Swapping side chains in a nanobody against a family C78 peptidase

Target, a eukaryotic peptidase of family C78: MQNGIDDAGALTYLNFAGWGCAYRSLQSIWSWFILNGFTDKPVPTHLDIQKCLVEIKDKEEKFIGSRQWIGSTEIGFVLDHMLGIESRYIVTNSGGEVAERARELLQHFQTVGSPVMIGGAQLAHTILGVDFDENSGECKFLVLDPHYTGSEDLKTVLSKGWCGWKPASFWHTEHFYNIVLPQTPTNVL

Starting nanobody, numbered sequentially rather than by an antibody scheme: QVQLVESGGSLVQPGGSLRLSCAASGRSLDEFSIGWFRQAPGKEREFVAAIRWSDGSTNYADSAKGRFTLSRDNTKNTVYLQMNSLKPDDTAVYYCAALVSPVGYVKESYAVYWGQGTQVTVSS

Computed backbone of the complex, before any changes:
Amino acid sequence: MQNGIDDAGALTYLNFAGWGCAYRSLQSIWSWFILNGFTDKPVPTHLDIQKCLVEIKDKEEKFIGSRQWIGSTEIGFVLDHMLGIESRYIVTNSGGEVAERARELLQHFQTVGSPVMIGGAQLAHTILGVDFDENSGECKFLVLDPHYTGSEDLKTVLSKGWCGWKPASFWHTEHFYNIVLPQTPTNVL
Amino acid sequence: QVQLVESGGSLVQPGGSLRLSCAASGRSLDEFSIGWFRQAPGKEREFVAAIRWSDGSTNYADSAKGRFTLSRDNTKNTVYLQMNSLKPDDTAVYYCAALVSPVGYVKESYAVYWGQGTQVTVSS
């Protein structure tokens, strides 16, 4: 029996293929910090991430080498421990609340600019931007393709089709979502 | 949305006791720790104690160990901070917060919801 079949076998395929989605999201966020000159530390492997979580006593030793999921909070723990990067968090009860918080995400992208991770409905996505239509009040979310593994800048990622704009309805109304917003250091010099 | 309302702050004499309450509403607390922070005048806000809602495990700052005790009432969605052997140095505004962190890894940056605070004054 495969994980979490909702309606069609496609969700089972995505869940299995996506057990590492949050690990990849962290790796993409880390790559952004490298590309923007905030660190020269190499992108951690899946095992490096798991070892970090055990070292800080978030997980037990058996977690290392497992296929167990991580969430938005674990991404924040790893960034904090390994890079000293603090994060903000948005916790929602539903996909509708994600849309209601879109202005906070817009503010984050306009000021800090780091990619964010959203976890919920047994999936993890990387959000790279928010477009808010002042006239209609509608919002869209720029979501990184889960198959993207490069470290290219945003303009190149867009031009090569590695990310796409998703409407607010992309987030499921009956699912809980947690969002981690990695912050940049402000007074390092 | 979680709303947190602190109550129970007052003036007490040194050596006295006080119980603070933090009532939560708006959603399930199962994925949160509920923490107490305090801020004395002219000082940075500091961690006091936290309790993980799901299992009741607790973590105390060194300044609170042995004197302060956390408990919870699941039916009222309320966390209590029992403060005994109060000292003038405990004078502060006490804030309740909902945290996404495990109880053993607590930083203010993990707080996603805050109460408005309740004043505790320890003075003769």

Nothing here was measured, and every structure and outcome is a computed prediction.

The first step swapped Arg27→Leu in the nanobody's CDR1, and predicted binding was stronger. Arginine had hydrogen-bonded to Asn93 in a target loop, whereas leucine found no lasting partner. Farther off, the nanobody's Tyr105 gained contact with target Ile56. That may have helped, but the contacts at position 27 did not explain the gain. Leu27 was carried into the incumbent, the best design so far.

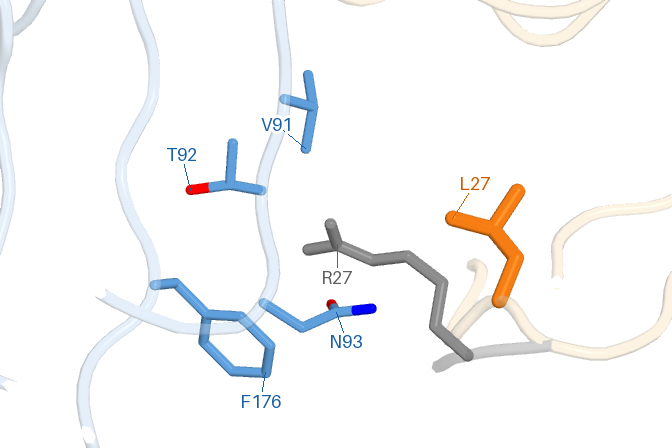
Arg27→Leu near target Val91, Asn93 and Phe176, with the old side chain gray, the new one orange and target residues blue. Dashes in these pictures mark polar contacts in a single prediction; the text counts only contacts that most of the models share.

Tyr110→Phe, in CDR3, brought a predicted gain and was kept. Removing the hydroxyl cost a hydrogen bond to target Asp80, but the ring still lay against Phe77 and Tyr89 and now touched Asp80 too. The nanobody's Tyr105 formed its own hydrogen bond to Asp80 while leaving Phe77. A plain ring probably suited this aromatic patch, since a partly buried hydroxyl pays a price for leaving water.

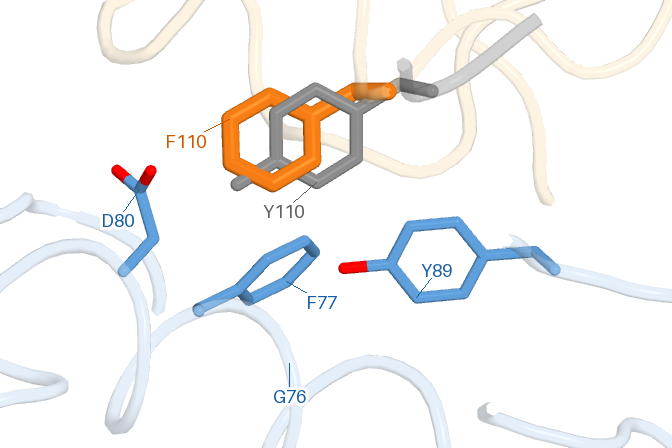
Tyr110→Phe beside target Phe77, Asp80 and Tyr89.

Phe32→Val, Tyr105→His and Lys107→Tyr together ranked far lower, and no reliable complex emerged. In the incumbent, Phe32 had covered target Val91, Tyr105 had nestled against Ile56, Asp80 and His81, and Lys107 had formed a salt bridge with Asp80. Shrinking two rings' worth of surface and removing a charge could each have hurt.

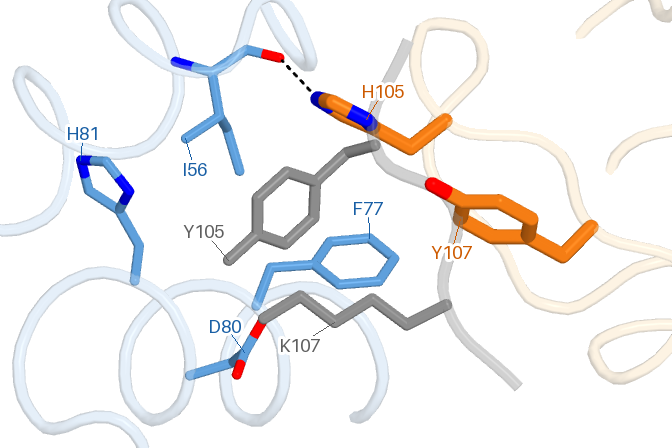
Tyr105→His and Lys107→Tyr with target Ile56, Phe77, Asp80 and His81.

With Val100→Leu alone, predicted affinity was much lower and the nanobody had no dependable placement. Valine had fitted against Thr73 on a target helix and Tyr89 on a strand. Leucine is also hydrophobic but branches farther from the backbone, so the likely problem was shape.

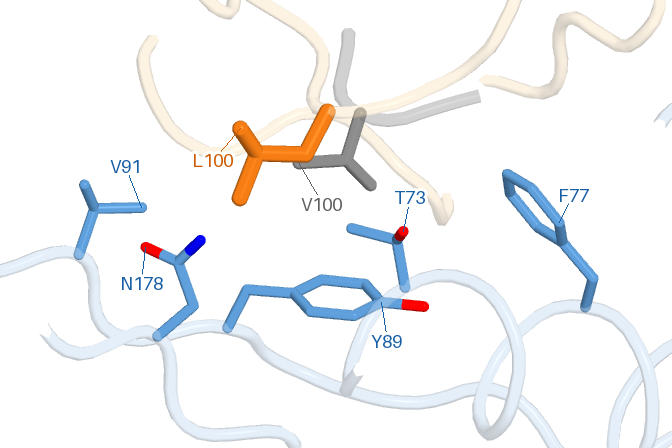
Val100→Leu among target Thr73, Phe77, Tyr89 and Val91.

The next step combined Phe32→Ala, Lys107→Arg and Phe110→Asn, for a large predicted loss. The binding geometry became uncertain. Arginine preserved the charge that had paired with target Asp80, but the other swaps removed the rings resting on Val91 and on Phe77 and Tyr89. Lost hydrophobic surface was a plausible cause, though no swap was isolated.

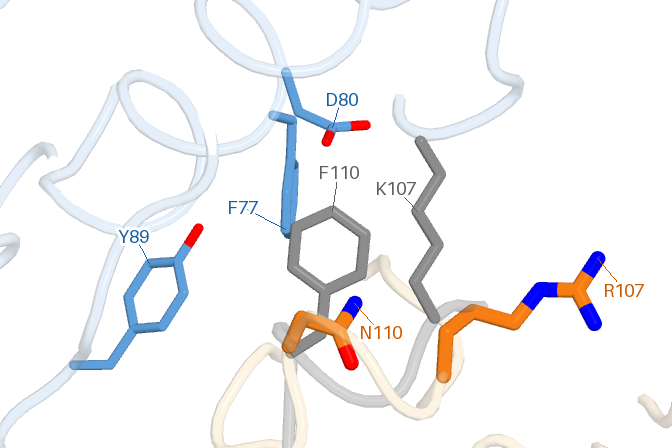
Phe110→Asn and Lys107→Arg, laid onto the earlier design's pose, near target Phe77, Asp80 and Tyr89.

Phe32→Leu, Val100→Ile, Ser109→Leu and Phe110→Val ranked far below the incumbent, without a trustworthy pose. Aliphatic side chains replaced both rings, and a greasy leucine replaced the serine next to target Glu86. Hydrophobicity alone apparently did not suffice, but the blame could not be divided.

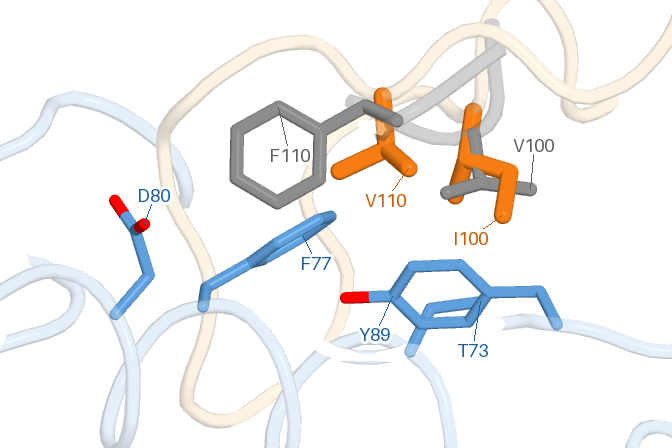
Val100→Ile and Phe110→Val, overlaid on the earlier design's pose, with target Thr73, Phe77, Asp80 and Tyr89.

After Ser28→Thr, Val100→Ile, Pro102→Ser and Gly104→Asn, predicted binding was stronger, and all four entered the incumbent. Thr28 grazed target Asn93. Ile100 kept valine's contacts with Thr73 and Tyr89, perhaps because, unlike leucine, it shares valine's branching close to the backbone. Ser102 stayed on Phe77 but gave up proline's contact with Asp58. Where glycine had made no steady contact, Asn104 leaned on target Lys57 and hydrogen-bonded to its backbone. The nanobody's Tyr105 also returned to Phe77. The credit belonged to the set.

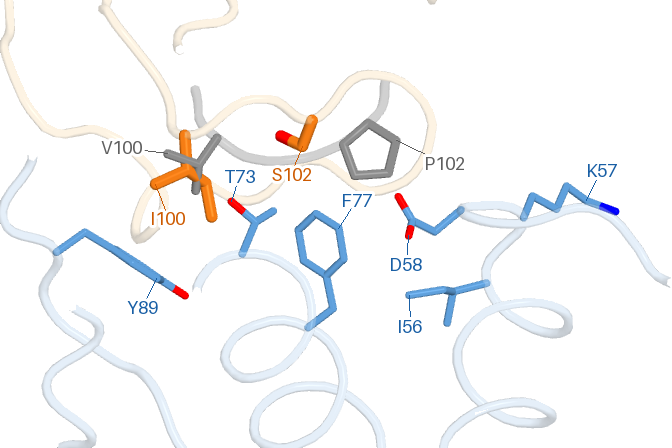
Val100→Ile and Pro102→Ser with target Asp58, Thr73, Phe77 and Tyr89.

Thr28→Pro, Phe32→Trp and Ile100→Val produced a large predicted loss. Pro28 and Trp32 both reached target Phe176, and tryptophan still covered Val91. However, Val100 touched Tyr89 without reaching Thr73, and Ser109 came away from Glu86. Extra bulk in CDR1 may have shifted CDR3, so new contacts did not guarantee a better fit.

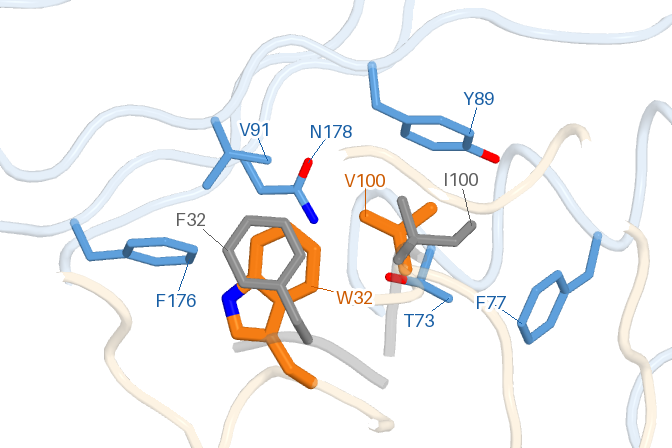
Ile100→Val and Phe32→Trp with target Thr73, Tyr89, Val91 and Phe176.

The reversal Phe110→Tyr ranked much lower. The ring still met target Phe77 and Tyr89, but its hydroxyl did not recover the bond to Asp80. The nanobody's Ile100 traded packing on Thr73 for a backbone hydrogen bond, and Ser109 lost Glu86. New contacts with Phe176 and Asp58 did not compensate. Phenylalanine had now outranked tyrosine in two backgrounds, suggesting that the hydroxyl was poorly accommodated.

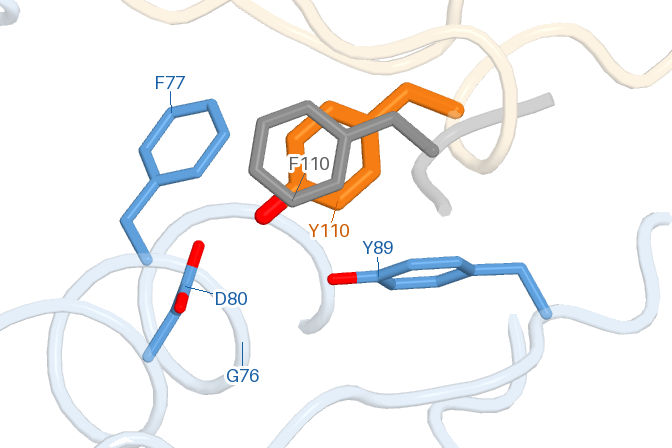
Phe110→Tyr beside target Gly76, Phe77, Asp80 and Tyr89.

Predicted binding was far weaker with Thr28→Asn, Glu31→Gln, Val103→Pro and Asn104→Gly. Asn28 only brushed the target, while Gln31 stayed against Phe176 and hydrogen-bonded to Asn178. Pro103, like valine, had no steady partner, and Gly104 lost the bond to the backbone of target Lys57. Placing proline next to glycine might have reshaped CDR3, but the contacts alone did not account for so large a drop.

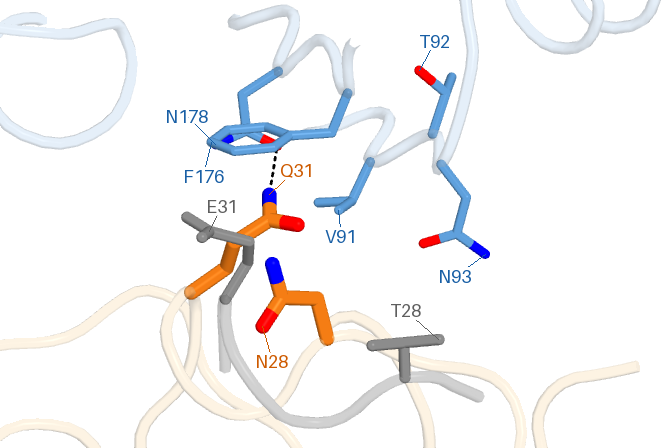
Glu31→Gln and Thr28→Asn near target Asn93, Phe176 and Asn178.

Leu27→Asn, Ile34→Met and Ser101→Lys ranked higher and became the new incumbent. Asn27 restored a hydrogen bond to target Asn93, this time from a short, neutral side chain. Position 34 remained out of contact, and Lys101 skimmed Thr73 and Phe77 much as serine had. The new bond was the visible difference, although indirect effects of the other swaps could have mattered as much.

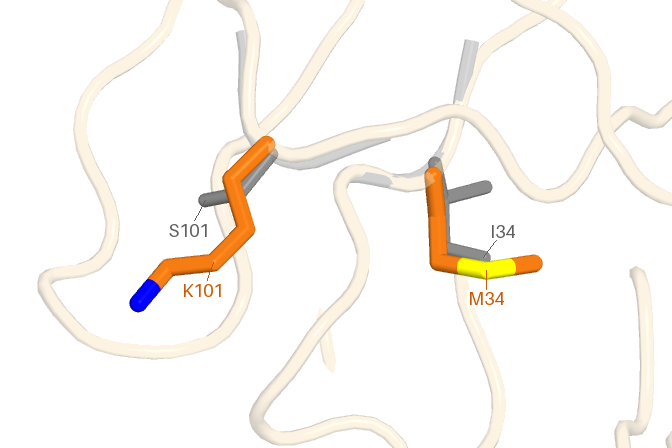
Ser101→Lys and Ile34→Met, with no target residue close enough to be drawn.

Lys101→Tyr gave lower predicted affinity. Despite its broad ring, tyrosine made only the same glancing contact with target Thr73 and Phe77, while the nanobody's Lys107 added packing on Asp80. The contacts offered no clear reason for the loss.

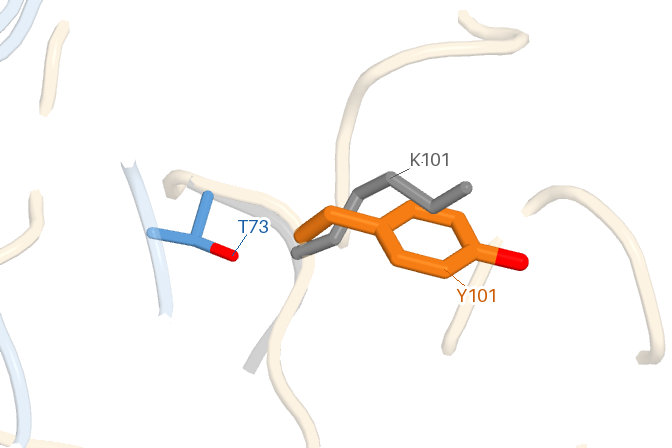
Lys101→Tyr near target Thr73.

Ser109→Thr left the ranking about level, so serine stayed. Both side chains rested against Glu86 in a target loop. Threonine retains a small polar group, and its extra methyl seemed to be tolerated without adding anything useful.

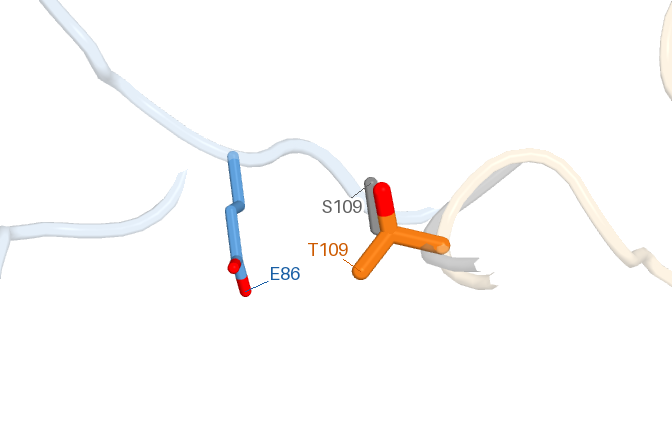
Ser109→Thr next to target Glu86.

Predicted binding was essentially unchanged by Asn104→Gln, and asparagine was retained. The longer amide still lay against target Lys57 but no longer bonded to its backbone. That hydrogen bond therefore appeared dispensable, a caution against crediting it for the earlier predicted gain.

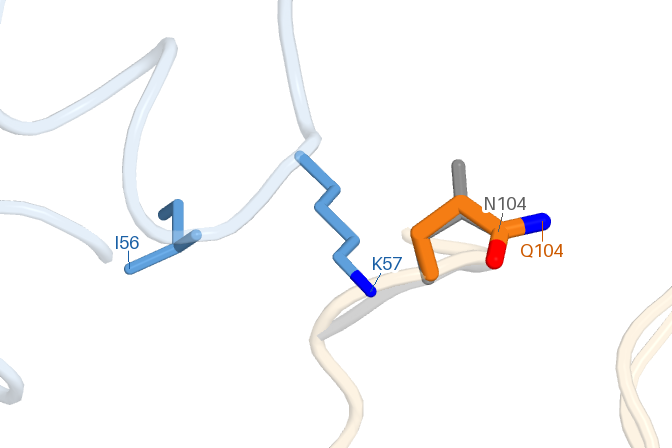
Asn104→Gln beside target Ile56 and Lys57.

Asn27→Lys ranked about even with the incumbent and was not adopted. Lysine exchanged the bond to target Asn93 for one to the backbone of Val91 and a salt bridge with Glu97. It also came near the target's positively charged Arg101, so attraction and repulsion may have roughly cancelled.

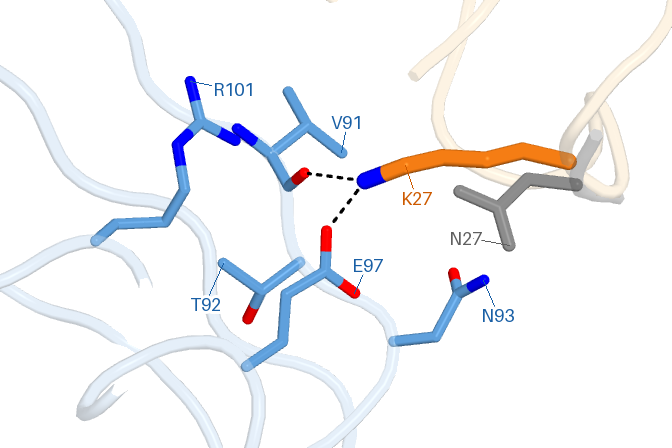
Asn27→Lys with target Val91, Asn93, Glu97 and Arg101.

Ser102→Asp, Ser109→Tyr, Phe110→Trp and Tyr113→Phe caused a large predicted loss and left the complex poorly defined. Tyr113 had made only faint contact with target Val91 and Arg101. The other swaps put a charge where serine had met Phe77 and enlarged the side chains facing Glu86 and the Phe77–Tyr89 patch. Crowding or a buried charge could have been responsible.

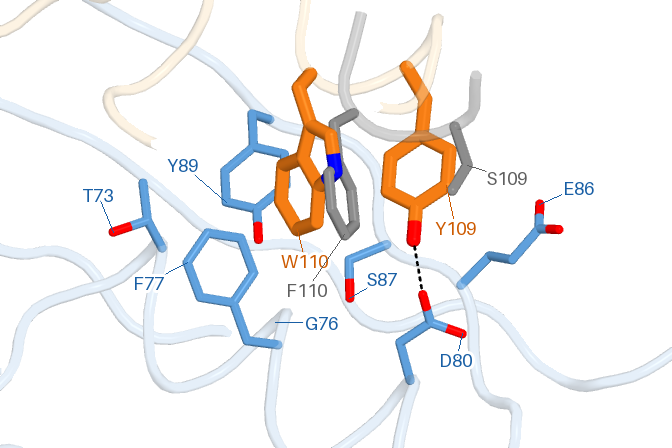
Phe110→Trp and Ser109→Tyr, with target Phe77, Asp80, Glu86 and Tyr89.

With Tyr105→Lys, predicted affinity fell far below the incumbent's. Tyrosine had lain against target Ile56, Phe77, Asp80 and His81, hydrogen-bonding to Asp80 and the backbone of His81. Lysine held none of these, even with an acidic partner available, and the nanobody's Ile100 and Ser102 also lost Phe77. The ring and hydroxyl evidently supplied a fit that a flexible, charged chain could not.

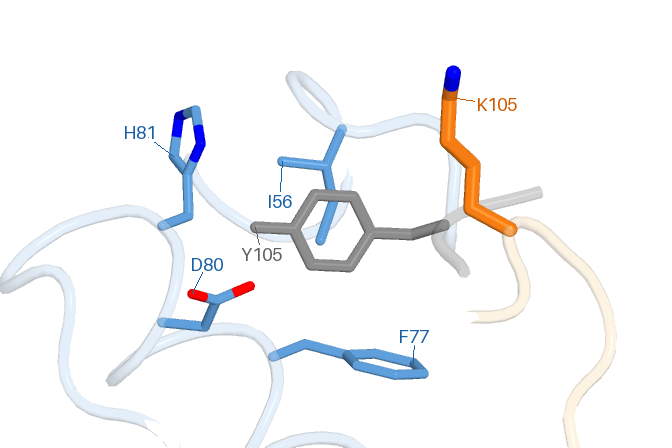
Tyr105→Lys among target Ile56, Phe77, Asp80 and His81.

Lys101→Leu, Ser102→Gln, Lys107→Asn and Phe110→Ser ranked far lower, with no convincing bound arrangement. Besides altering two residues near target Phe77, the set removed the charge paired with Asp80 and the ring that covered Phe77 and Tyr89. Those two removals were the likeliest causes, though they were not tested separately.

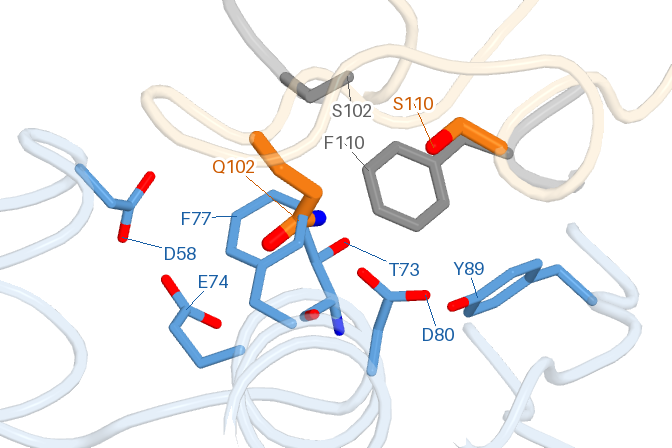
Ser102→Gln and Phe110→Ser, laid onto the earlier design's pose, with target Asp58, Phe77, Asp80 and Tyr89.

The best design overall was the incumbent established by Leu27→Asn, Ile34→Met and Ser101→Lys. It ranked far above the start and had a confidently predicted interface. Its accumulated swaps were Arg27→Asn, Ser28→Thr, Ile34→Met, Val100→Ile, Ser101→Lys, Pro102→Ser, Gly104→Asn and Tyr110→Phe.

Final nanobody: QVQLVESGGSLVQPGGSLRLSCAASGNTLDEFSMGWFRQAPGKEREFVAAIRWSDGSTNYADSAKGRFTLSRDNTKNTVYLQMNSLKPDDTAVYYCAALIKSVNYVKESFAVYWGQGTQVTVSS

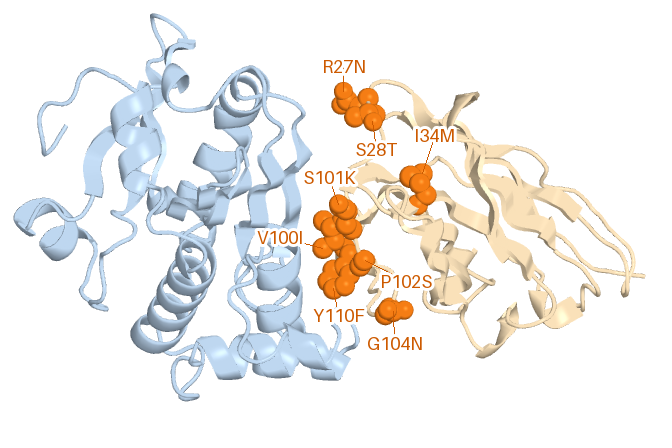
The whole final complex, with the target pale blue, the nanobody pale orange and side chains that differ from the start as orange spheres.

The predictions favored a binder whose CDR3 fitted closely over target Thr73, Phe77, Asp80 and Tyr89. Single swaps gave the clearest guidance: phenylalanine rather than tyrosine at nanobody position 110, tyrosine at 105 to combine packing with bonds to Asp80 and His81, and a beta-branched hydrophobic residue at 100, isoleucine in the best design. Less directly, they favored keeping Lys107 paired with target Asp80 and Phe32 on Val91, since those positions changed only within multiple swaps, all of which ranked far lower.

The rim allowed more freedom, accepting asparagine or lysine at nanobody position 27, asparagine or glutamine at 104, and serine or threonine at 109. The choices to avoid, by these predictions, were leucine at 100, tyrosine at 101 or 110, lysine at 105, and combinations that shrank or enlarged the rings at 32 and 110. Preserving the shape of the central packing seemed to matter more than collecting extra hydrogen bonds.